# Mutating a minibinder against K structural protein

The target is K structural protein: MILAQTTEQFGSDDQSWLGSAHGTDATETIALDTSTFTPATHYPAGYFKSGIPLGRITAGGKYGPYSDTATDGRQTLVGFLFAAVKAPTDNTRDPAAALLTHGKVRESRLPVAVDAAGRTDVAGSIRFV

The starting minibinder is: SAAEDELARAMLHIAARALANGGRYSRRIRLMFEVLREMFSEEEFEAAKRRFLRENRGPENRRFRRVLLAQ

Modelled complex:
Amino acid sequence: MILAQTTEQFGSDDQSWLGSAHGTDATETIALDTSTFTPATHYPAGYFKSGIPLGRITAGGKYGPYSDTATDGRQTLVGFLFAAVKAPTDNTRDPAAALLTHGKVRESRLPVAVDAAGRTDVAGSIRFV
Amino acid sequence: SAAEDELARAMLHIAARALANGGRYSRRIRLMFEVLREMFSEEEFEAAKRRFLRENRGPENRRFRRVLLAQ
């Protein structure tokens, strides 16, 4: 089933960081590790913001925010949170989410910036515009 | 400069990835450097390259230094 959506999503979801519809019908279903996110940065309104850069945590295979200084696997940027996800009130609960791995991304509209190191991780799959 | 520091961190990032994967990133490494050349000036790139080569002479970086020299 294709659940891809463009810039008109849920009422609070701002997908203006998407540069095109390219890759949006091939997202992966993942689990977010809520404990690795920072509420004030990533879900100040109670939703994980779409466009958060994500890395895969090698232990257990869940996903958290990309950080080039991480040592648990998140030091490698793998993609972006495709659509906003309601944040659980209990940070031990790990919601399902969609991961965008290919396409165009408007860098200036991302909710969290990606550094040069992160951009190299997705070379050939994500074009930043 | 801030640009040279960010670029140096990115080069260390690429080197760590090459070492972790036994150097299997040769085509991938080329794509990674194309990203860096798009983001930074030729002068910044060459300065960071010289800095990396000067500061990372250990045997653990020998293969990556050869890749970097080819860029």

All structures and outcomes here are computed predictions, not measurements.

## 1. What does R28K+V35Y+M39D+F40Y do?

This design is predicted to bind far worse than the start, our baseline, and has no reliable pose. Originally, binder Arg28 hydrogen-bonds to the backbone of target Asp121, while Val35, Met39 and Phe40 cover the target's Ala116, Arg119, Thr120 and Ala123. Added charge and bulk may spoil that nonpolar cover.

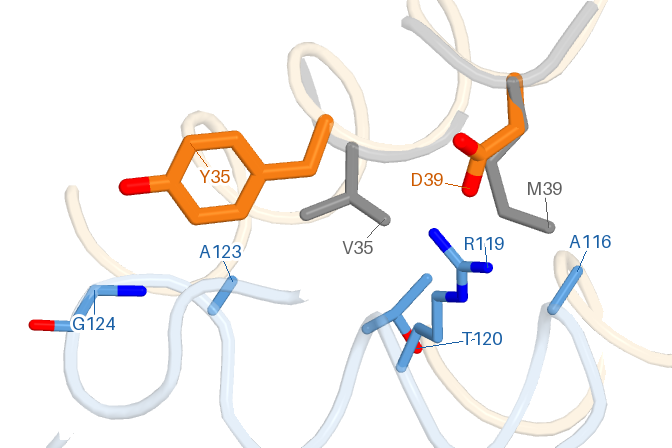
V35Y+M39D laid onto the baseline pose, with old side chains gray, new ones orange, and target residues including Ala116, Arg119 and Ala123 blue. Here and below, any dashes link polar atoms that lie close in one sampled model; the description keeps to bonds found in a majority of the models.

## 2. How does R28Q+M32G fare?

The pair is predicted to bind better and becomes the baseline. Binder Gln28 keeps the hydrogen bond to target Asp121's backbone and adds one to Thr120's. Gly32 only grazes target Thr120, where methionine rested, so removing that side chain may give glutamine room. Binder Arg17 also shifts its packing from target Thr76 to Asp121.

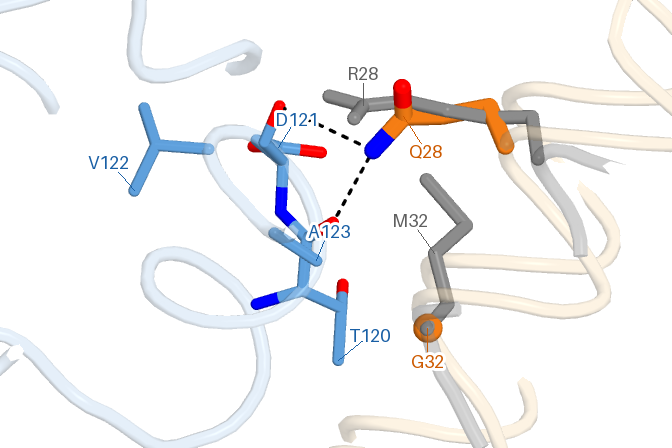
R28Q+M32G beside target Thr120, Asp121 and Ala123.

## 3. What about G32M+R63F+L69R?

The calculation disfavors it. Binder Met32 and Val35 regain contact with target Thr120, but Gln28 loses its hydrogen bonds to the target backbone at Thr120 and Asp121. That trade may be costly, although the helix 4 mutations, R63F and L69R, could contribute without any lasting target contact.

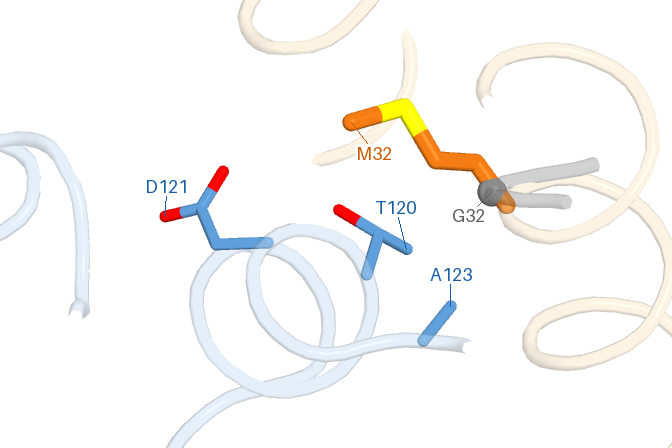
G32M near target Thr120, Asp121 and Ala123.

## 4. Does L19R+G32M make a difference?

It is predicted to be roughly neutral, and the baseline stands. Binder Met32 again brings packing against target Thr120 at the expense of Gln28's hydrogen bonds. Arg19, on binder helix 1, makes no consistent contact with the target.

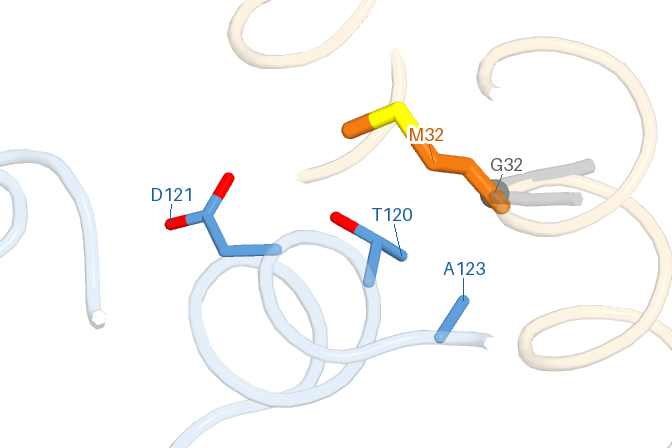
G32M with target Thr120, Asp121 and Ala123.

## 5. What comes of E6A+I14V+R17K+L36A?

These mutations are predicted to be severely damaging, leaving the binder's placement uncertain. In the baseline, Glu6 hydrogen-bonds to target Ala116's backbone, Ile14 and Leu36 lean on target Thr120, and Arg17 forms a salt bridge with target Asp121. Shortening them all probably removes too much support.

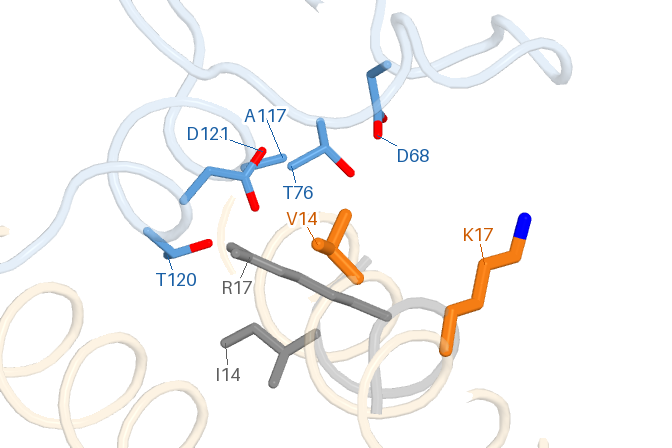
I14V+R17K overlaid on the baseline pose near target Thr120 and Asp121.

## 6. Where does E6W+G32Y lead?

Predicted binding is much worse, and no convincing complex emerges. Tryptophan replaces binder Glu6 against target Ala116, while tyrosine takes glycine's place beside target Thr120 and Ala123. Either large ring might crowd the interface.

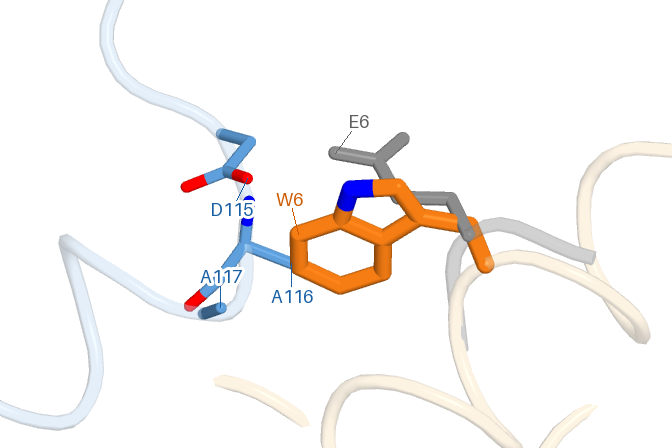
E6W placed on the baseline pose by target Asp115, Ala116 and Ala117.

## 7. What happens with A15R+L19R+G32M+L69R?

This combination is predicted to stabilize the complex and is carried forward. Binder Met32 makes its familiar trade, gaining target Thr120 as Gln28's hydrogen bonds go. None of the new arginines steadily touches the target, so the contacts do not explain the gain. Their positive charge might act at longer range.

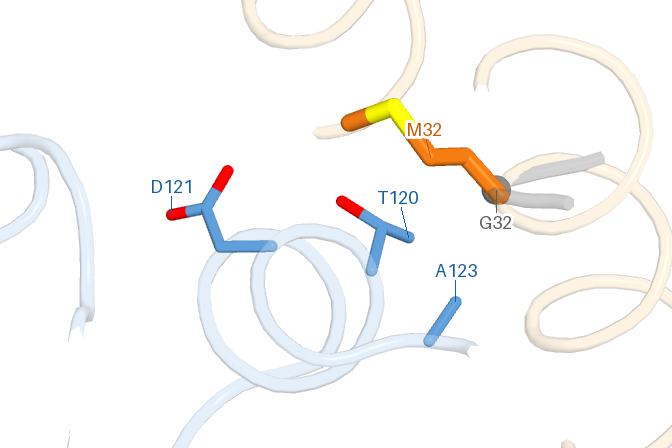
G32M facing target Thr120, Asp121 and Ala123.

## 8. How does E6Y+M39Y compare?

It is strongly disfavored by the calculation, which cannot place the binder reliably. Binder Glu6 and Met39 both lie against target Ala116 in the baseline, with Met39 also meeting target Arg119. Rigid rings may fit here less easily than flexible chains.

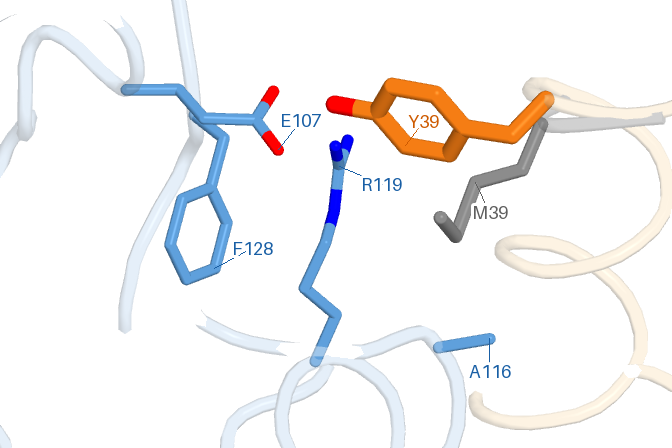
M39Y superimposed on the baseline pose near target Ala116 and Arg119.

## 9. What is the effect of R17E+L31I+M32I?

The design is predicted to be highly deleterious, with no dependable pose. Glutamate replaces binder Arg17's salt bridge to target Asp121 with a likely repulsion. The branched isoleucines might also disturb binder helix 2, where Leu31 skims target Ala123 and Gly124 and Met32 meets target Thr120.

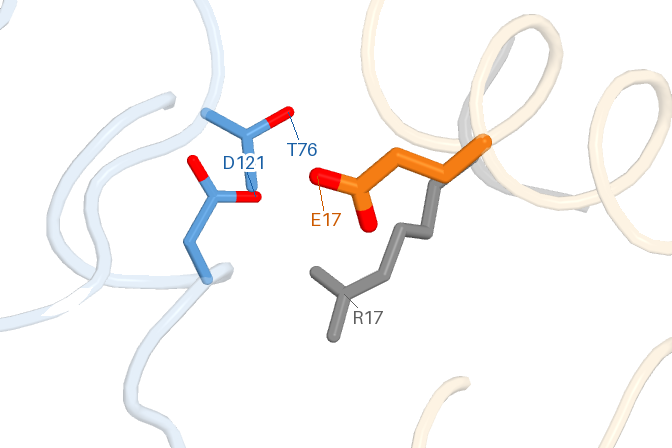
R17E set on the baseline pose beside target Thr76 and Asp121.

## 10. And L12A+M32G+R63F?

This set is predicted to be advantageous, making it the new baseline. With glycine back, binder Gln28 recovers its hydrogen bonds to the backbone of target Thr120 and Asp121, and Arg17 settles against that aspartate. This echoes design 2, though binder Ala12 and Phe63, both off the interface, may share the credit.

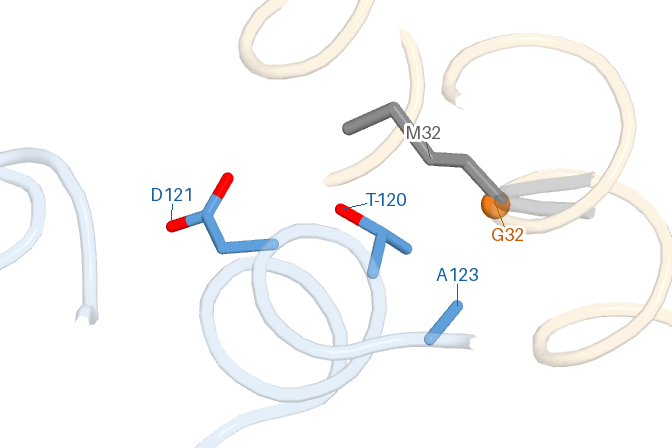
M32G alongside target Thr120, Asp121 and Ala123.

## 11. What does H13K+Q28R+E46L change?

It is predicted to destabilize the complex greatly. Binder His13 touches target Ala117 and hydrogen-bonds to Asp121, whereas Lys13 forms salt bridges with target Asp68 and Asp121. Binder Gln28 bonds to the target backbone at Thr120, Asp121 and Ala123, but Arg28 retains only Asp121. Those losses may outweigh the new bridges. Binder Leu46 stays off the interface.

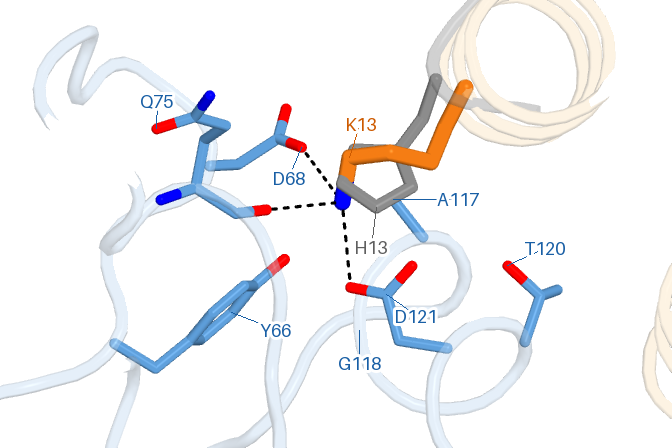
H13K among target Asp68, Gln75, Ala117 and Asp121.

## 12. How does M11F+H13K+L31A+V67F turn out?

The design is predicted to bind far worse. Binder Lys13 reaches beyond histidine's partners to target Tyr66, Asp68 and Gln75, and Ala31 still meets target Ala123. Neither phenylalanine makes a steady target contact. The contacts offer no clear explanation, though alanine presumably covers less surface than leucine.

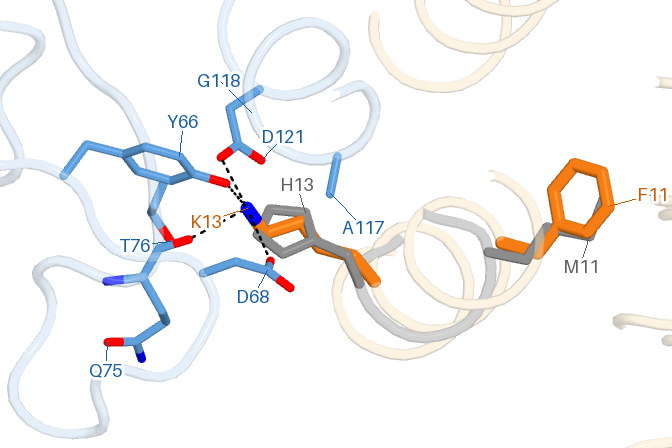
M11F+H13K with target Tyr66, Asp68, Gln75 and Asp121.

## 13. What follows from E6R+A10L+R17E+M39Q?

The calculation heavily disfavors it and finds no trustworthy pose. Binder Glu6, Ala10 and Met39 surround target Ala116 in the baseline, so that patch changes in charge, size and polarity together. Binder Glu17 may again repel target Asp121.

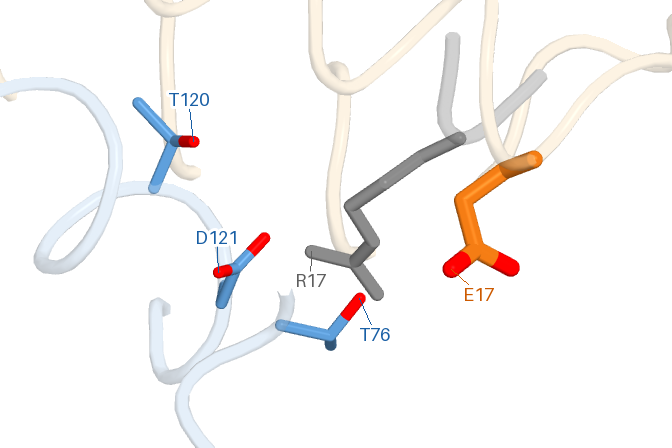
R17E mapped onto the baseline pose near target Thr76, Thr120 and Asp121.

## 14. What about H13N+L31R+M39W?

These mutations are predicted to be very damaging, and the bound arrangement is unresolved. Asparagine may fall short of binder His13's hold on target Asp121. Arginine puts charge where Leu31 covers target Ala123, and tryptophan adds bulk beside target Ala116 and Arg119.

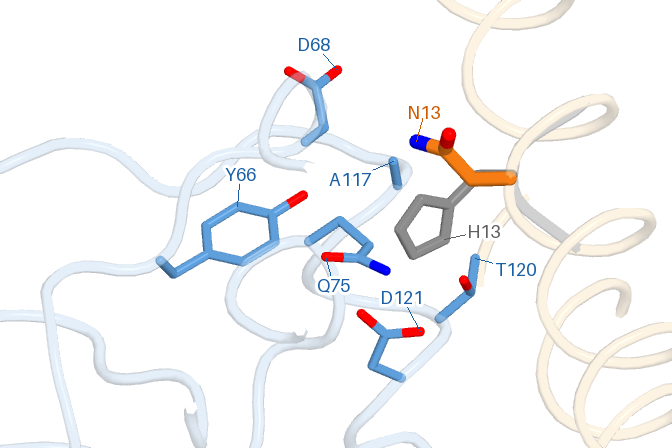
H13N laid over the baseline pose by target Ala117 and Asp121.

## 15. What does H13V+R17N do?

Binding is predicted to be far worse, with no reliable placement. Binder His13 and Arg17 both engage target Asp121 in the baseline. Valine's side chain cannot hydrogen-bond and asparagine has no charge, so the aspartate probably loses its main partners.

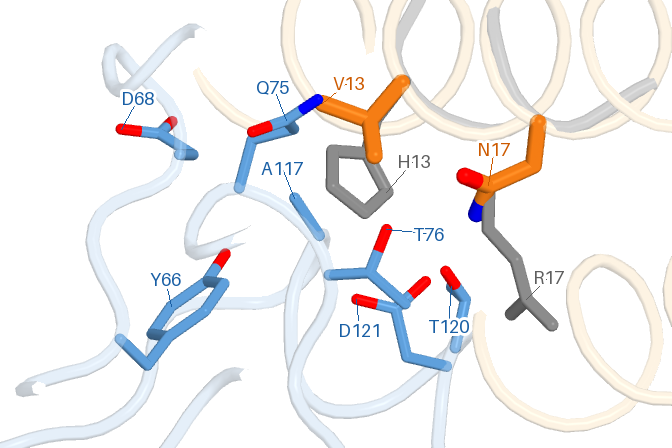
H13V+R17N overlaid on the baseline pose around target Ala117 and Asp121.

## 16. How does H13K+G32S+N61E fare?

It is predicted to bind worse. Binder Lys13 again bridges target Asp68 and Asp121, Ser32 hydrogen-bonds to target Thr120's backbone, and Arg9 pairs with target Asp68. However, binder Arg17 loses its packing and backbone bond at target Asp121, and Val35 leaves target Ala123, perhaps outweighing those gains. Binder Glu61 has no regular target partner.

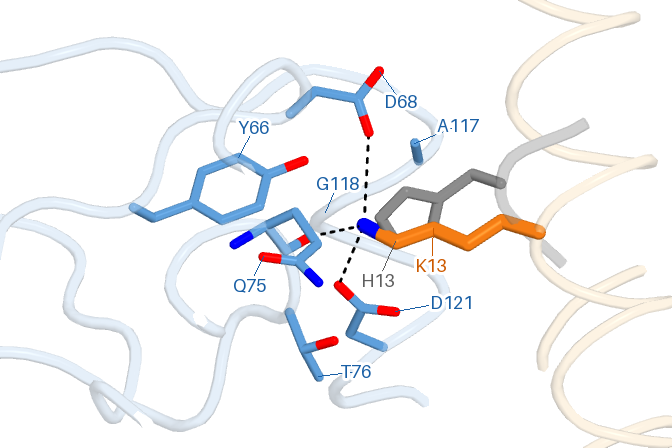
H13K near target Tyr66, Asp68, Gln75 and Asp121.

## What does this target want from a binder?

Design 10 is the best overall, predicted to bind far better than the start, with a confidently modelled interface. It carries L12A+A15R+L19R+R28Q+M32G+R63F+L69R.

Its sequence is: SAAEDELARAMAHIRARARANGGRYSRQIRLGFEVLREMFSEEEFEAAKRRFLRENRGPENRFFRRVLRAQ

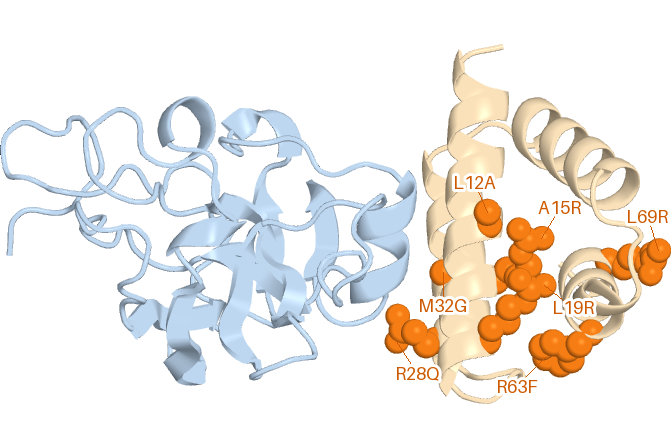
The final complex, with the target pale blue, the binder pale orange and side chains that differ from the start as orange spheres.

The predictions favor a binder whose first two helices grip the target from Ala116 to Ala123. Because every design combines mutations, preferences at single positions remain inferences.

Around target Asp121, they favor histidine at binder position 13 for hydrogen bonding and arginine at 17 for a salt bridge. Glutamine at 28 bonds to the target backbone, apparently helped by the space that glycine leaves at 32.

Elsewhere, they favor keeping the binder's nonpolar Ala10, Ile14, Leu31, Val35, Leu36, Met39 and Phe40, along with Glu6 against target Ala116. Arginines at binder positions 15, 19 and 69 accompany a predicted gain that direct contacts do not explain.

The calculations argue against large rings at binder positions 6 and 39, negative charge at 17, and trimming several interface side chains together. They also disfavor every design with Lys13 despite its added salt bridges, so a new contact should be weighed against what the rest of the interface gives up.